# Side-chain swaps in a minibinder against a SnoaL-like domain-containing protein

Target, a SnoaL-like domain-containing protein: MKTNLKFTVLTFLLLTITSCTGQSSKVDLLNENFPEAQQEVMETFGAIAQSLKDGDMDKLISFHAYGPKFTEFKNGERRNDDVANEEHERTVFGGVTEVVKFDANDLQVAVYGDVANVTFHSDFELKFGENLVVVNDQISLLFLKTLEGWKIVAEHHSPLNK

Starting binder: SNSPPGYVTPQEARDVLFAAFKENGVGPNEIDLDFLSYFFKVFAILERADGLIKISDLLDSADLAEALRKAPTTEAKERAFEDFLAELRRRQ

All structures and outcomes described here are computed predictions, and none is a laboratory measurement.

## Step 1: P28F/E75D

The binder's loop residue Pro28 rests against target Leu132 and forms a backbone hydrogen bond with target Val134, while binder Glu75 makes a salt bridge to target Arg78. Predicted binding after P28F/E75D is far worse than that of the starting design, which remains the incumbent.

The variant cannot be placed reliably on the target. Phenylalanine may loosen a loop that proline holds in shape, or the shorter aspartate may fall short of Arg78.

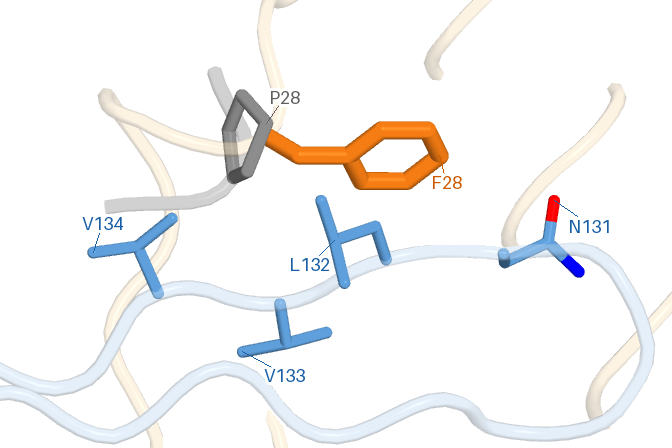
P28F beside target Asn131, Leu132, Val133 and Val134, with the old side chain gray, the new one orange and target residues blue. Dashes in these pictures mark polar contacts in a single prediction; a bond that most other predictions lack is treated as absent in the text.

## Step 2: Y38D/P72A

Neither Tyr38, in the binder's second helix, nor Pro72, in one of its loops, touches the target consistently. In the Y38D/P72A variant, predicted recognition of the target is improved, and both swaps are carried forward.

The new residues also stay off the target. Elsewhere, binder Pro28 gains packing against target Val133 and Val134, and binder Leu33 against target Phe93. Binder Gln11 loses its hydrogen bond to the target's Phe128 backbone, and binder Phe40 its packing against target Val92. The benefit may reflect a small repositioning, and cannot be assigned to either swap.

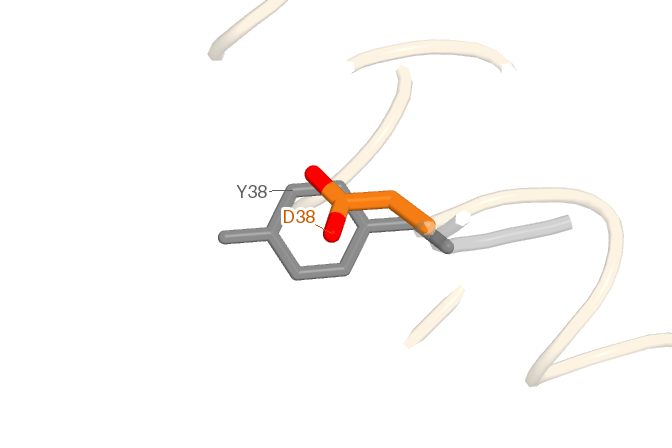
Y38D, with no target residue near enough to draw.

## Step 3: F81Y

Phe81, in the binder's fifth helix, has no lasting contact with the target. Predicted affinity for the F81Y variant stays about the same, and the incumbent is kept.

Tyrosine makes no contact either, so its added hydroxyl presumably matters little here.

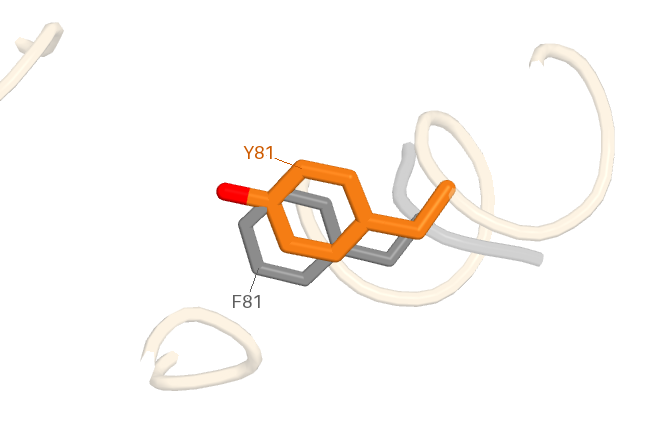
F81Y, with no target residue in drawing range.

## Step 4: I31Y/D34W

Binder Ile31, in a loop, lies against target Val133. Asp34, in the second helix, forms a salt bridge with target Lys74 and a hydrogen bond with target Asn75. Edited by I31Y/D34W, the binder is expected to bind far less strongly, and the pair is dropped.

No dependable pose emerges. Tryptophan cannot supply the salt bridge, and either large ring could crowd the interface.

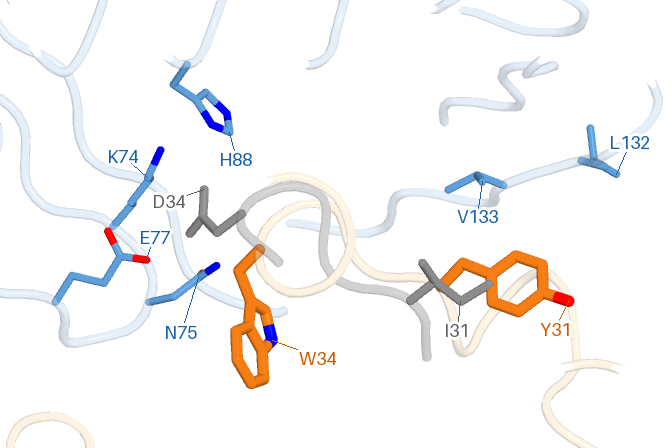
I31Y/D34W near target Lys74, Asn75, Glu77, His88, Leu132 and Val133.

## Step 5: N29G/L36W

The binder's loop residue Asn29 packs against target Val134, and its helical Leu36 grazes target Val92, Phe128 and Val133. Modelled binding after N29G/L36W is much worse than the incumbent's, so neither swap is retained.

The binding mode becomes uncertain. Glycine removes a packing side chain and adds flexibility, while tryptophan may be too large for its hydrophobic niche. Either could be responsible.

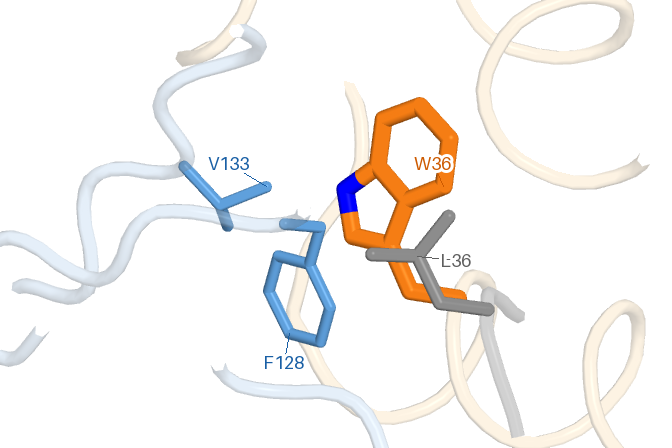
L36W beside target Phe128 and Val133.

## Step 6: Q11I/L36A

Gln11, in the binder's first helix, brushes target Phe128, Gly129 and Asn131, and binder Leu36 still lightly touches Val92, Phe128 and Val133. In the Q11I/L36A variant, computed recognition is far poorer than in the incumbent, which stands.

Again the complex has no well-defined arrangement. Both a larger and a smaller residue at position 36 accompany steep losses, suggesting that leucine's size suits the site, although each came with a second swap.

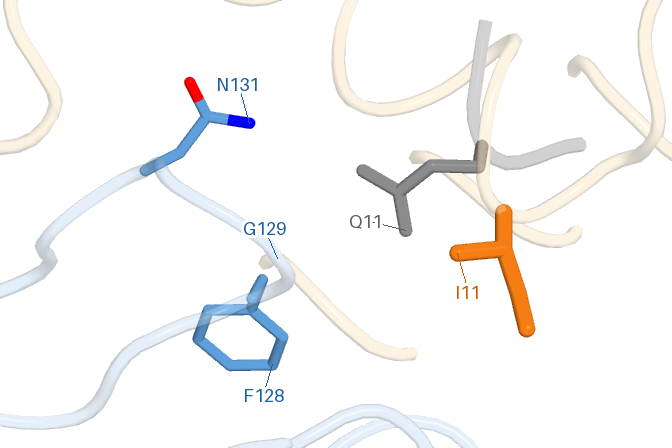
Q11I, laid onto the incumbent's pose, near target Phe128, Gly129 and Asn131.

## Step 7: F43N

Phe43 belongs to the binder's second helix but does not steadily engage the target. Predicted affinity for the F43N variant goes up, making it the incumbent.

Asparagine also stays clear of the target, so the contacts do not explain the gain. A polar residue may simply suit this part of the binder better.

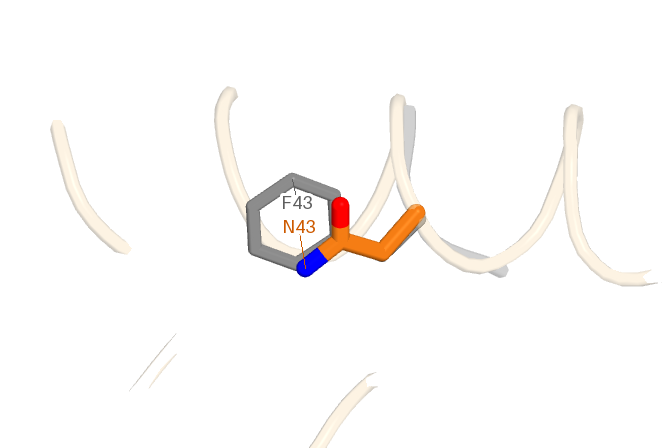
F43N, with no target residue close enough to show.

## Step 8: P5R/F81Y

Pro5, in the binder's N-terminal loop, and Phe81 both lack persistent target contacts. With P5R/F81Y, the binder is predicted to bind about as strongly as before, and the incumbent is unchanged.

Neither replacement engages the target. Since F81Y alone is roughly neutral, P5R probably has little effect in this background.

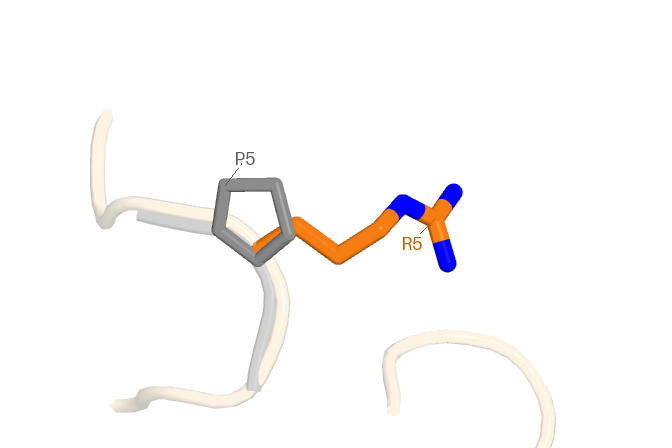
P5R, with no target residue within drawing distance.

## Step 9: F40L

From the second helix, binder Phe40 spans target Thr91, Val92 and Phe128, its Val92 contact being present again in the incumbent. Predicted binding after F40L is far worse, and phenylalanine stays.

Leucine keeps only Thr91, and binder Leu33 also loses target Phe93. The smaller side chain apparently cannot bridge the target's helix and strand as the flat ring does.

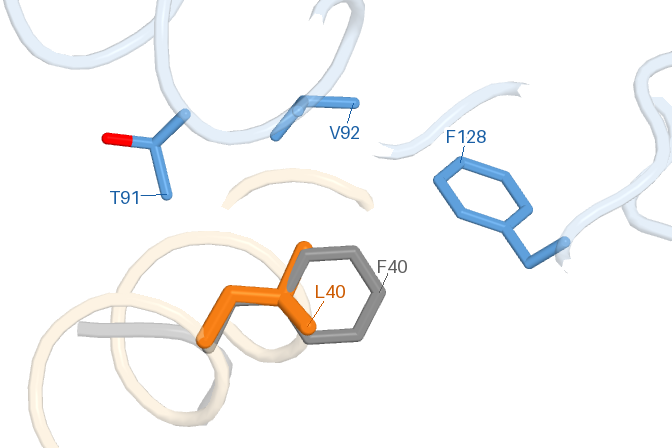
F40L facing target Thr91, Val92 and Phe128.

## Step 10: Q11A/D34A

Binder Gln11 now just grazes target Asn131, while Asp34 retains its bonds to target Lys74 and Asn75. In the Q11A/D34A variant, modelled recognition is poorer than in the incumbent, and the swaps are discarded.

Ala11 leaves the interface, and Ala34 only skims target Glu77 and His88. Binder Arg14 and Phe18 pick up target Phe128, but binder Leu33 loses Phe93. The missing polar bonds at position 34 are a plausible cause, though that swap is not isolated.

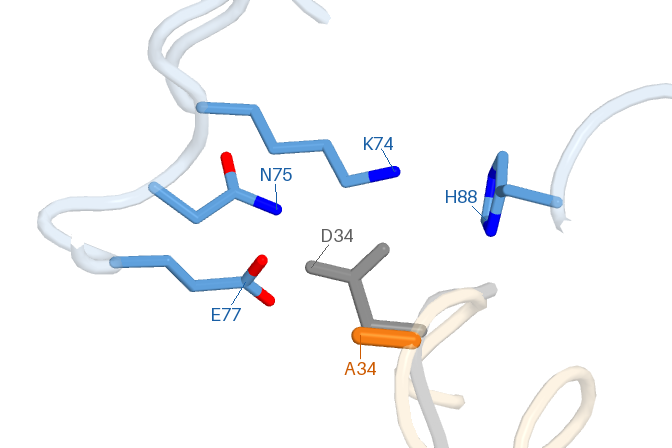
D34A among target Lys74, Asn75, Glu77 and His88.

## Step 11: F40W

This swap enlarges the binder ring that covers target Thr91, Val92 and Phe128. Predicted affinity for the F40W variant falls sharply, leaving the incumbent in place.

Tryptophan holds Thr91 and Phe128 but not Val92. Binder Phe18 gains Phe128, while binder Asp15 loses its hydrogen bond to target Asn131. With leucine also disfavored, the site seems to select for phenylalanine's shape rather than for hydrophobic bulk alone.

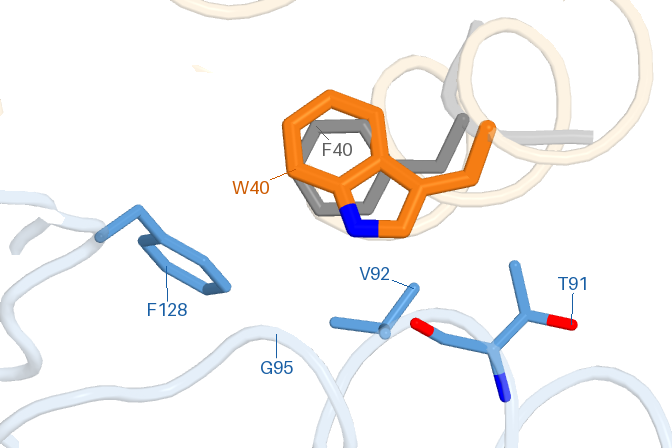
F40W near target Thr91, Val92, Gly95 and Phe128.

## Step 12: F18V

Phe18, in the binder's first helix, lies against target Asn131 and Val133. Carrying F18V, the binder is expected to bind much less strongly, and the swap is rejected.

The variant finds no convincing pose. Valine is probably too short to cover the target strand, and its branched side chain is also less suited to a helix.

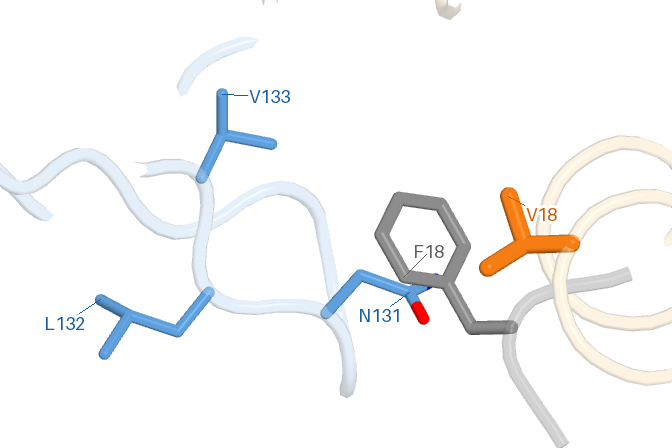
F18V opposite target Asn131, Leu132 and Val133.

## Step 13: P5R/R14L

Binder Pro5 is away from the interface, and Arg14, in the first helix, makes glancing contact with target Asn131. Computed binding after P5R/R14L is better than the incumbent's, and both swaps are adopted.

Arg5 has no steady contact, Leu14 lightly touches target Phe128 as well as Asn131, and binder Ser37 stops packing against target His88. Leucine may make a better neighbor for the Phe128 ring. P5R appeared neutral earlier, but R14L is not tested alone.

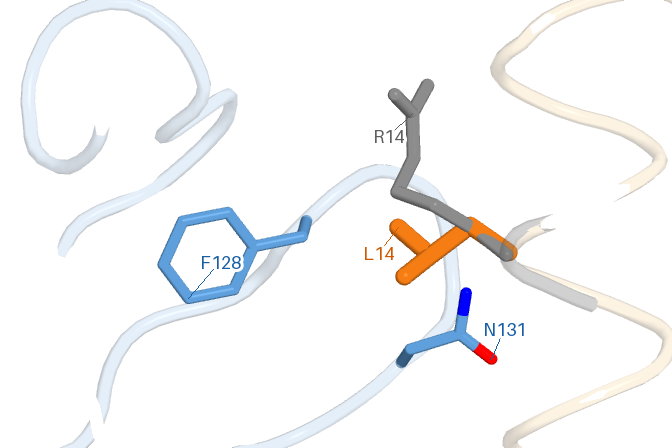
R14L beside target Phe128 and Asn131.

## Step 14: L14R/A62P

Binder Leu14 skims target Phe128 and Asn131, whereas Ala62, in the fourth helix, is off the interface. In the L14R/A62P variant, predicted recognition is poorer, so the incumbent holds.

Arg14 grazes only Asn131, and Pro62 remains away from the target. Binder Pro28 and Ser37 gain packing against target Val133 and His88, respectively, and binder Asp34 is no longer close to the like charge of target Glu77. The decline fits a preference for leucine at position 14, but proline could equally be disturbing its helix.

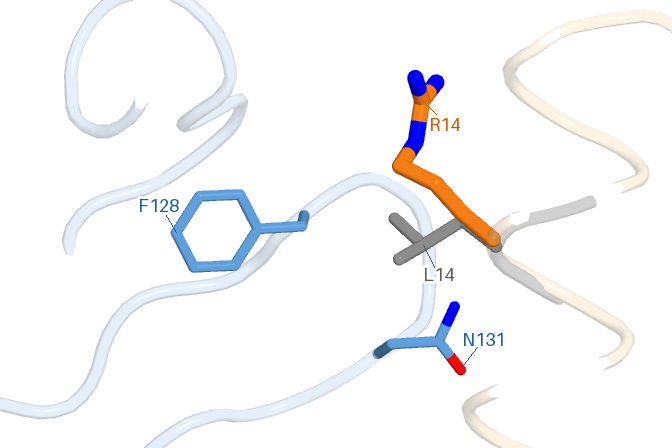
L14R next to target Phe128 and Asn131.

## Step 15: P28L/F40Y

Binder Pro28 packs against target Leu132 and Val134 and bonds to the latter's backbone, while Phe40 covers target Thr91, Val92 and Phe128. Predicted affinity for the P28L/F40Y variant drops steeply, and it is not kept.

No trustworthy complex results. Leucine may relax the loop, as proposed for phenylalanine there, or tyrosine's hydroxyl may fit poorly in a largely nonpolar site.

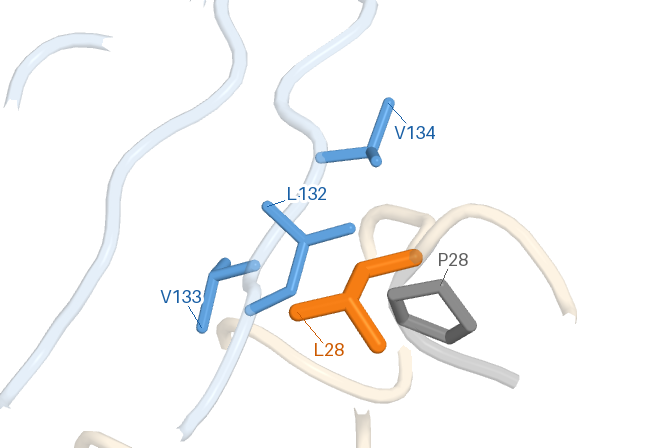
P28L, laid onto the incumbent's pose, beside target Leu132, Val133 and Val134.

## Final design

The best design is the step 13 variant, which carries P5R/R14L/Y38D/F43N/P72A. It has a confidently modelled interface and is predicted to bind far better than the starting binder.

Final binder: SNSPRGYVTPQEALDVLFAAFKENGVGPNEIDLDFLSDFFKVNAILERADGLIKISDLLDSADLAEALRKAATTEAKERAFEDFLAELRRRQ

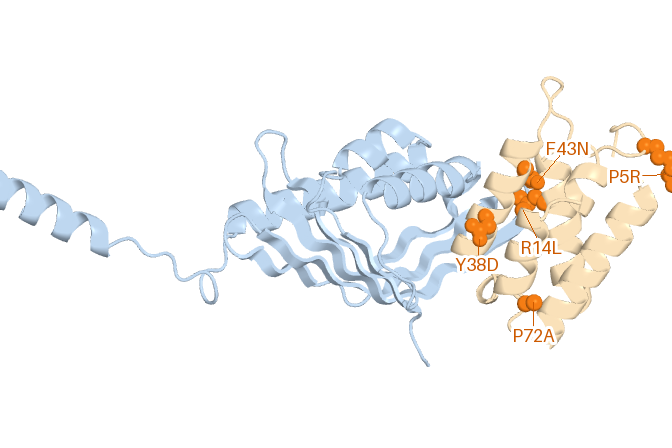
The final complex, with the target pale blue, the binder pale orange and side chains that differ from the start as orange spheres.

## What the predictions favor

The predictions favor close-fitting nonpolar side chains over the target's Phe128 to Val135 stretch and its helical Thr91, Val92 and Phe93. Single swaps support phenylalanine at binder positions 18 and 40 most directly. Paired swaps suggest keeping Pro28, Asn29 and Ile31 along the target strand, Leu36 against Phe128, and perhaps Leu14 at the rim. Binder Leu33, never varied, covers target Val92, Phe93 and Val135.

Around this patch, the modelled interface uses complementary polar groups. Binder Asp34 pairs with target Lys74 and Asn75, despite the nearby Glu77. Binder Lys41 pairs with target Glu87, Asp15 with Asn131, and Ser37 with His88, although these binder positions are untested.

The changes to avoid are shrinking Phe18, resizing Phe40 and, less certainly, replacing Pro28, resizing Leu36 or removing the charge of Asp34. The predicted gains all come from swaps at the rim or away from the target, with the central contacting residues left intact.